The target was a bacterial bifunctional deaminase-reductase C-terminal domain-containing protein from Actinomycetota.

Target sequence: MLLMKQGPEVKTMANILLARNLATSLGGSSRALSPKSDRIRFHQIRTLAKAILIGGQSYRNEPYSKLSLPLYISSRTLNEGAVGNKFIFNQDPAWLINRALLEQGYPVLIEGGVNFISSLIAESLIDRLYITRVNQDGDGHLFDESNLHKNYERQSIEIIDGVSFESWGVKLKSSD

Starting minibinder sequence: MPFESELDRRRFRRGARAGFKRRDRRGRPLSPEQKRRLLAADLRFFREYAANDPDAVAILAALA

Predicted starting complex, target first:
């Protein structure tokens, strides 16, 4: 009795912040673009996750030392290993997703960087995208939305104080 | 349920294939022996993920 098929449970999620000009950072930091409402939602989304996945650059550049969730890092340059709840693999992002799902269950949350997320969007490997859009410009690398629109459909939008909070799913295929 | 949809199966296959096609730290292709050992290690970790789903077992076998 659903008006639309709800589909299978979400297993992979990503959270991304976009400036008006589609930059993902300002002055080298995504935090500089992130208003308080985004910080609240960012932490709420983390409470849904069983594990967090990131690239090596994000691990080097962002404060993950205090994270209590299991952290999976895909890096070609960092030495493989485990320290506490942080696991570094010299492996492809898609392999990392399989490993995290097996070990931790679902959903898992991909937090970045932008190249990590963009590659997964291009292959439709993220089930749910949470996108925050802020009404200011950044100066970092621009996010290319072409694969987002090709492979995904927006399922919801909420606007709070000029900030847009969007939820996107993989485009529904006719499977009846 | 880890394999509820074709998207779930496609994602699993893509990640498993990446593990099979990896290169050593100097960028050289892995030998057949190295690939067999990597697949065996991956199967130990993915068995629970794929257990009780004949399609998932077939996906792993086809990628070997």
């Amino acid at each position: 009795m659903l008006l639309m098929k709800q589909g299978p449970e979400v297993k992979t999620m990503a959270n991304i912040l976009l400036a008006r000009n589609l930059a993902t950072s300002l002055g080298g930091s995504s935090r500089a673009l992130s208003p308080k409402s985004d910080r609240i939602r960012f932490h709420q989304i983390r409470t849904l996750a069983k594990a967090i996945l990131i690239g090596g650059q994000s691990y080097r550049n962002e404060p993950y030392s205090k994270l209590s969730l299991p952290l999976y890092i895909s890096s070609r340059t960092l030495n493989e290993g485990a320290v506490g709840n942080k696991f570094i693999f010299n492996q492809d992002p898609a392999w990392l997703i399989n490993r995290a799902l097996l070990e931790q269950g679902y959903p898992v949350l991909i937090e970045g960087g932008v190249n990590f997320i963009s590659s997964l969007i291009a292959e439709s490997l993220i089930d749910r995208l949470y996108i925050t859009r802020v009404n200011q410009d950044g100066d970092g690398h621009l996010f290319d939305e072409s694969n987002l629109h090709k492979n995904y459909e927006r399922q919801s939008i909420e606007i709070i104080d000029g900030v847009s909070f969007e939820s996107w799913g993989v485009k529904l295929k006719s499977s009846d | 349920m880890p394999f509820e949809s074709e998207l779930d199966r496609r994602r699993f296959r893509r990640g498993a294939r990446a593990g099979f096609k990896r290169r050593d730290r100097r960028g050289r292709p892995l030998s057949p022996e190295q690939k067999r050992r990597l697949l065996a290690a991956d199967l130990r970790f993915f068995r629970e993920y794929a257990a009780n789903d004949p399609d998932a077992v077939a996906i792993l076998a086809a990628l070997a």

All structures and effects were computed rather than measured, each effect reflecting how a model judged the predicted interface.

The first candidate carried the binder mutation p.Leu38Val, which was predicted to leave complex formation about as favorable as before. Neither leucine nor the smaller valine made steady contact with the target from this position in the second helix. Elsewhere, binder Asp42 gained a hydrogen bond to target Trp95 and binder Glu4 a salt bridge with target Lys5, while binder Arg25 lost its hydrogen bond to target Asn90. The starting design remained the incumbent.

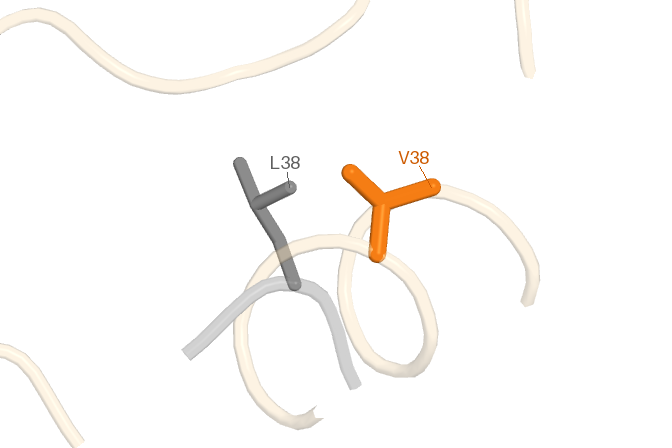
The site of p.Leu38Val, with no target residue near enough to draw, in the colors used for all close-ups: old side chain gray, new side chain orange, target residues blue. Dashes in these pictures mark polar contacts in a single prediction; the description keeps to bonds found in a majority of the models.

The predicted consequence of combining p.Glu4Lys, p.Asp42Val and p.Phe45Leu was greatly weakened binding. In the incumbent, Glu4 in the opening loop rested against target Pro8, hydrogen-bonded to the backbone of target Glu9 and formed a salt bridge with target Lys11. In the second helix, Asp42 grazed target Trp95 and Phe45 lay against target Arg99. The candidate could not be placed reliably. Charge reversal beside the target's lysine and loss of an aromatic face were plausible causes, but could not be separated.

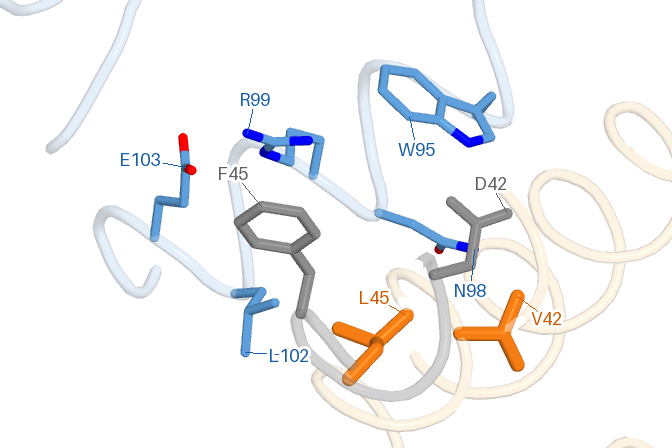
Mutations p.Phe45Leu and p.Asp42Val, overlaid on the incumbent's pose, with target Trp95, Asn98, Arg99, Leu102 and Glu103.

Checked in silico, p.Phe12Ser with p.Glu48Lys and p.Tyr49Arg looked like a severe downgrade. Binder Phe12, in the first helix, had packed against target Asn98 and hydrogen-bonded to it through the backbone. In the second helix, Tyr49 had covered target Leu102, whereas Glu48 had no lasting partner. No dependable pose emerged, perhaps because two aromatic contacts had been exchanged for polar side chains at once.

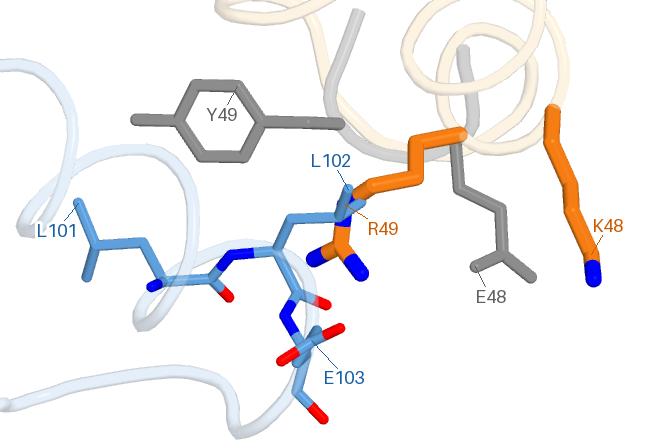
Mutations p.Tyr49Arg and p.Glu48Lys, overlaid on the incumbent's pose, with target Leu101, Leu102 and Glu103.

The modelled effect of p.Leu7Arg, p.Gly15Pro and p.Glu48Lys on binding was strongly negative. In the binder's first helix, Leu7 had made a hydrophobic contact with target Val170, and Gly15 had lightly touched target Ala94, Trp95 and Asn98. Glu48 lay away from any steady contact. The candidate's position on the target was uncertain. Proline tends to disrupt a helix and arginine is a poor partner for valine, so either could have contributed.

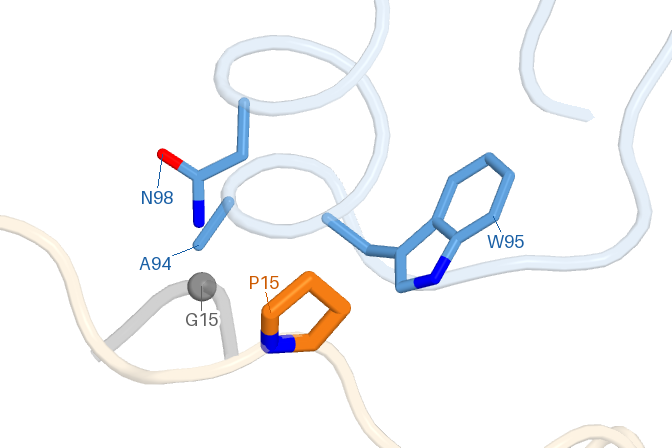
Mutation p.Gly15Pro with target Ala94, Trp95 and Asn98.

In predicted binding, the p.Asp53Asn variant was improved. The mutation removed a negative charge from the loop after the second helix, where neither residue held a contact with the target. Binder Arg14 gained packing against target Leu125, while binder Glu4 left target Pro8 and the like-charged Glu9, and binder Arg25 lost its bond to target Asn90. These scattered changes did not clearly explain the gain. The candidate became the incumbent.

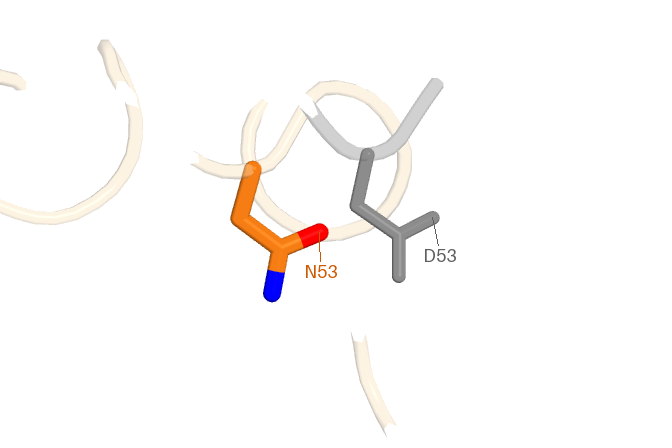
The site of p.Asp53Asn, with no target residue near enough to draw.

Together, p.Glu4Phe, p.Glu6Lys and p.Phe46Ser likely disfavored complex formation by a wide margin. Phenylalanine at binder position 4 gave up the salt bridge with target Lys11 and found no replacement. Position 6, in the first helix, merely shifted its glancing contact from target Ser175 to Asp176. In the second helix, serine lacked the packing that Phe46 had made against target Asn98, and binder Arg14 also left target Leu125. The lost contacts offered a reasonable explanation, although no single mutation could be blamed.

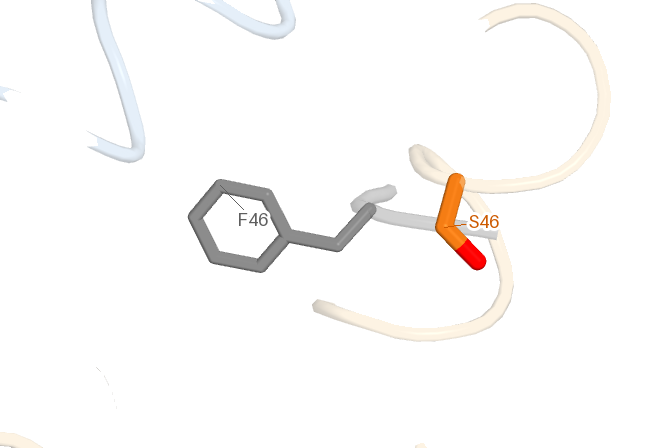
The site of p.Phe46Ser, with the earlier binder overlaid on the new pose and no target residue near enough to draw.

The computed consequence of p.Phe12Asn alone was much weaker binding. In the incumbent, the backbone at this first-helix position hydrogen-bonded to target Asn98; with asparagine, no trustworthy pose was found. Since asparagine retains the same backbone groups, the result suggested that the large nonpolar ring helped to seat the helix or to support the binder's own fold.

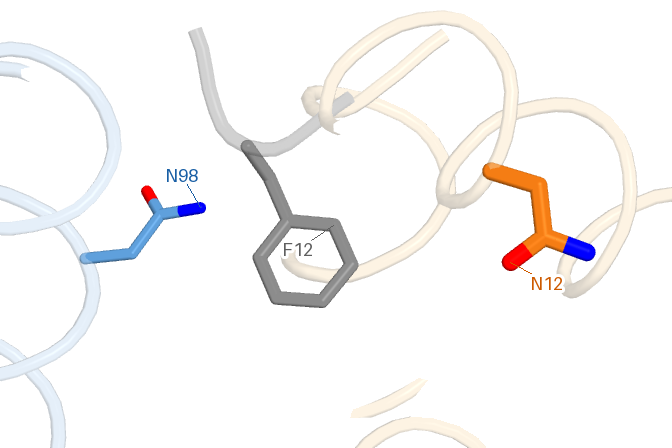
Mutation p.Phe12Asn, overlaid on the incumbent's pose, with target Asn98.

Assessed in silico, p.Leu38Val, p.Ala41Glu and p.Phe46Tyr together looked like a major upgrade. All three lay in the second helix, but positions 38 and 41 had no steady target contact before or after. Tyr46 kept the phenylalanine's packing against target Asn98 and added a hydrogen bond to it, as a hydroxyl-bearing ring can beside an amide. Binder Arg11 gained hydrogen bonds to target Thr12 and the backbone of target Leu125, and binder Asp42 gained one to target Trp95, although binder Arg14 lost its packing on that leucine.

Valine at position 38 had earlier been neutral alone, and tyrosine offered the most direct explanation, but its contribution was not isolated. All three mutations passed into the new incumbent.

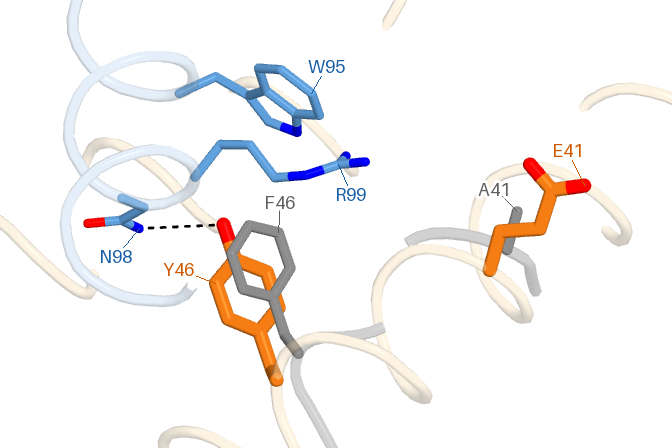
Mutations p.Phe46Tyr and p.Ala41Glu with target Trp95, Asn98 and Arg99.

The expected effect of p.Gly27Ile on binding was sharply negative. Gly27, in the loop between the binder's first two helices, had only brushed target Arg76, and the isoleucine candidate had no reliable placement. So slight a contact hardly explained the loss. Glycine may instead have permitted a backbone turn, or a close approach, that a bulky residue could not accommodate.

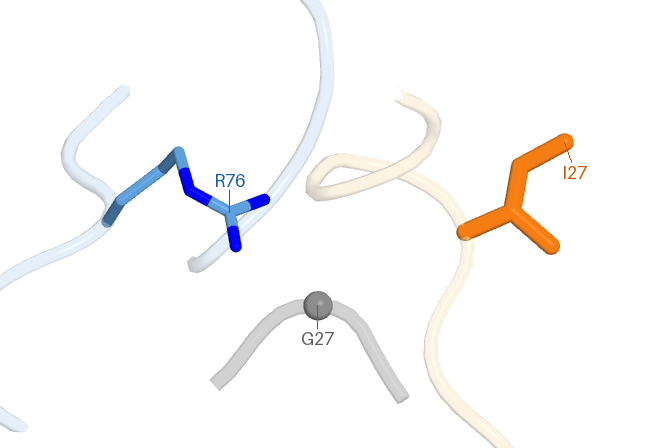
Mutation p.Gly27Ile, overlaid on the incumbent's pose, with target Arg76.

As for predicted binding, the p.Arg25Asp variant was impaired. From the same loop, Arg25 had hydrogen-bonded to target Asn79 and the backbone of target Thr77, and through its own backbone to target Arg76. Aspartate only skimmed target Arg76 and Asn90. Binder Arg22 also lost its salt bridge with target Glu80, and binder Asp42 its bond to target Trp95. The site appeared to suit a long hydrogen-bond donor better than a short acceptor.

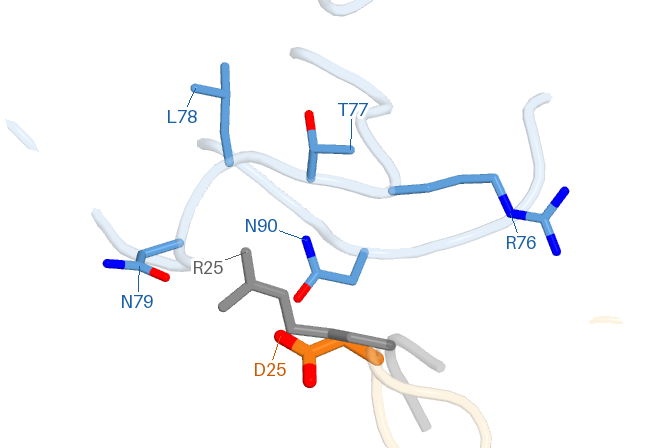
Mutation p.Arg25Asp with target Arg76, Thr77, Leu78, Asn79 and Asn90.

Mutation p.Ala16Asn likely made complex formation far less favorable. Ala16, in the binder's first helix, had made marginal contact with target Asn98, and the candidate yielded no convincing pose. The contacts said little about why, though a larger polar residue with lower helix propensity might have crowded the interface or unsettled the helix.

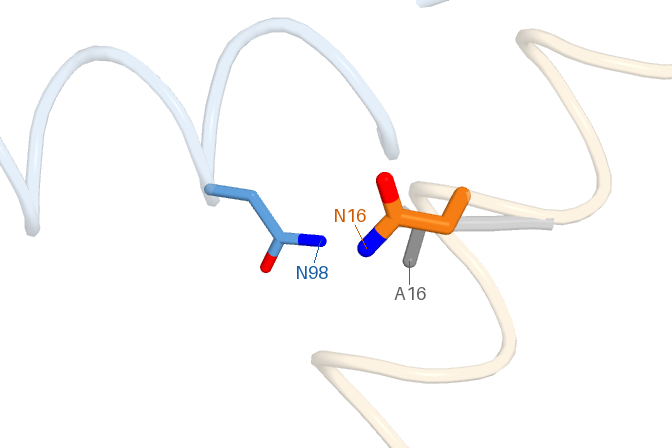
Mutation p.Ala16Asn with target Asn98.

The predicted consequence of p.Tyr49His was strengthened binding. Histidine packed against target Leu102 from the second helix just as tyrosine had, so the contacts did not account for the improvement. A smaller ring evidently sufficed in the model, whereas arginine here had been tested only alongside other mutations. This candidate replaced the incumbent.

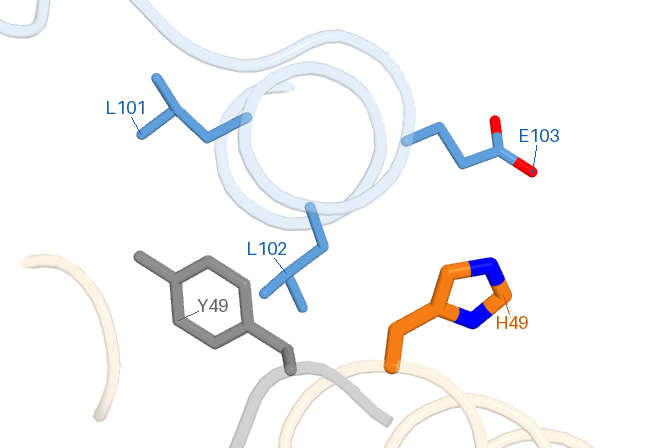
Mutation p.Tyr49His with target Leu101, Leu102 and Glu103.

Examined in silico, p.Arg22Ile looked like a substantial downgrade. In the loop after the first helix, Arg22 had both lain against target Gln91 and formed a salt bridge with target Glu80. Isoleucine preserved the packing but could not pair with the acid, and binder Arg23 came close to the like-charged target Arg76. The positive charge at position 22 therefore seemed to supply something that nonpolar contact could not.

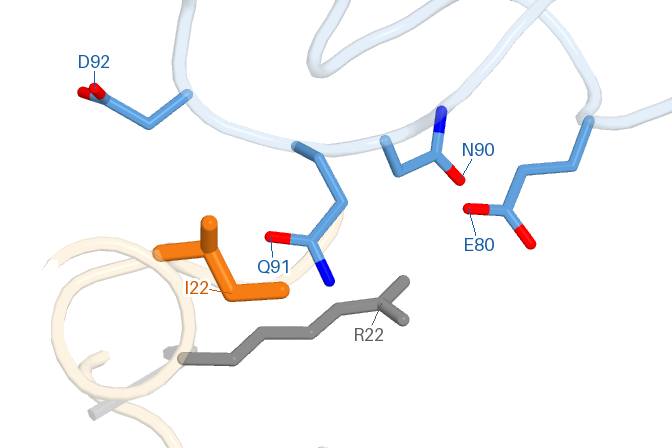
Mutation p.Arg22Ile with target Glu80, Asn90, Gln91 and Asp92.

The computed effect of p.Arg14Lys, p.Gly15Thr and p.Gly27Trp on binding was heavily negative. Binder Arg14 had formed salt bridges with target Asp92 and Glu123, packing against the latter and target Ala94. The two glycines had only lightly touched the target, Gly15 around Trp95 and Gly27 at Arg76. No credible pose remained. Lysine keeps the charge but spans two acids less readily than arginine; however, bulk at position 27 had already been costly alone, so the lysine could not be judged separately.

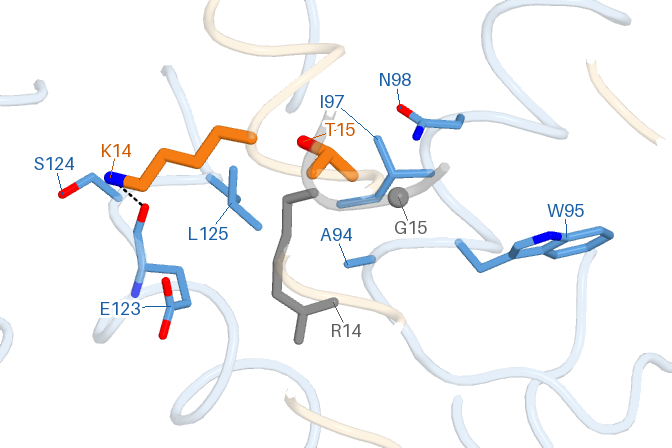
Mutations p.Arg14Lys and p.Gly15Thr with target residues including Ala94, Trp95, Asn98 and Glu123.

In modelled binding, the variant with p.Phe12Val, p.Gly15Phe and p.Tyr46Phe was severely impaired and could not be positioned with confidence. It shrank binder Phe12 beside target Asn98, put a ring where Gly15 had just reached target Ala94, Trp95 and Asn98, and removed the hydroxyl from Tyr46, which had bonded to target Asn98 and packed against target Leu102. Earlier incumbents had tolerated Phe46, which cast suspicion on the first-helix mutations. Every replacement of Gly15 had fared badly, though always in company.

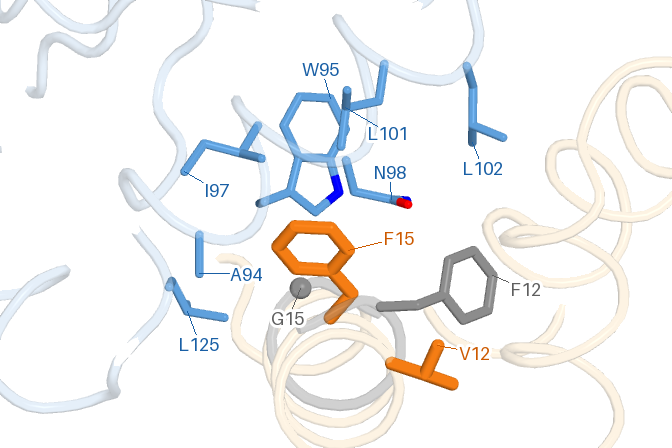
Mutations p.Gly15Phe and p.Phe12Val, overlaid in the first helix, with target residues including Ala94, Trp95, Ile97 and Asn98.

The combination of p.Leu7Phe, p.Arg22Ala and p.Asp24Tyr likely disfavored complex formation strongly. Binder position 7 exchanged packing on target Asp127 for target Val170 and Leu172, and Tyr24 settled against target Arg76, which the loop aspartate had only grazed. Ala22 lost the salt bridge with target Glu80 and most contact with target Gln91. The pose shifted: binder Asp55 paired with target Lys11 and binder Ile59 met target Asn98, while binder Glu4 lost its hold on target Pro8, Glu9 and Lys11. The new packing apparently did not compensate, consistent with the earlier cost of replacing Arg22.

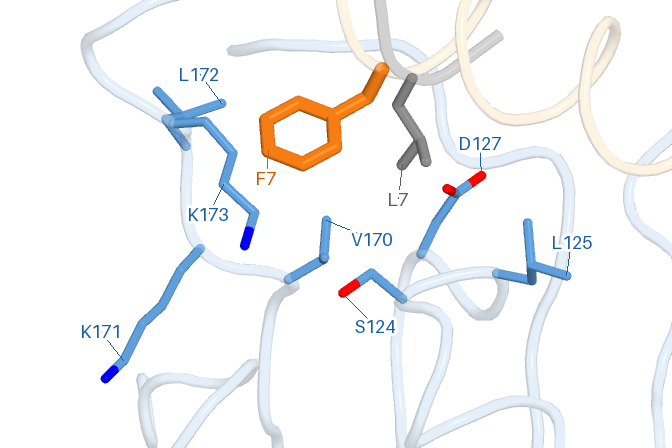
Mutation p.Leu7Phe with target residues including Leu125, Asp127, Val170 and Leu172.

The best design overall was thus the incumbent carrying p.Leu38Val, p.Ala41Glu, p.Phe46Tyr, p.Tyr49His and p.Asp53Asn. Its interface was modelled with confidence, and its predicted binding was far better than that of the starting design.

Final sequence: MPFESELDRRRFRRGARAGFKRRDRRGRPLSPEQKRRVLAEDLRFYREHAANNPDAVAILAALA

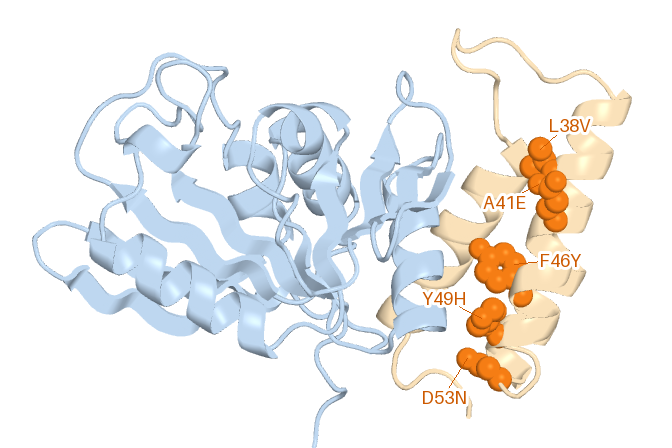
The final complex, with the target in pale blue, the binder in pale orange and the side chains that differ from the start as orange spheres.

The predictions favored a binder that covered the target helix bearing Asn98 and Leu102 with rings: Phe12 and Tyr46 at the asparagine, Tyr46 also hydrogen-bonding to it, and Phe45 and His49 at the leucine. Around this patch, the favored design paired opposite charges, with binder Arg11 at target Asp127, Arg14 at target Asp92 and Glu123, Arg22 at target Glu80, and binder Glu4 and Asp8 at target Lys11. Binder Arg25 supplied a long hydrogen-bond donor near target Asn79, and neutral asparagine was preferred to aspartate at binder position 53 for reasons that remained unclear.

Single mutations argued against a small polar residue at binder position 12, loss of arginine at 22 or 25, and enlargement of Ala16 or Gly27. Combined mutations suggested, less firmly, that the predictions also favored keeping Gly15 small and Glu4 acidic.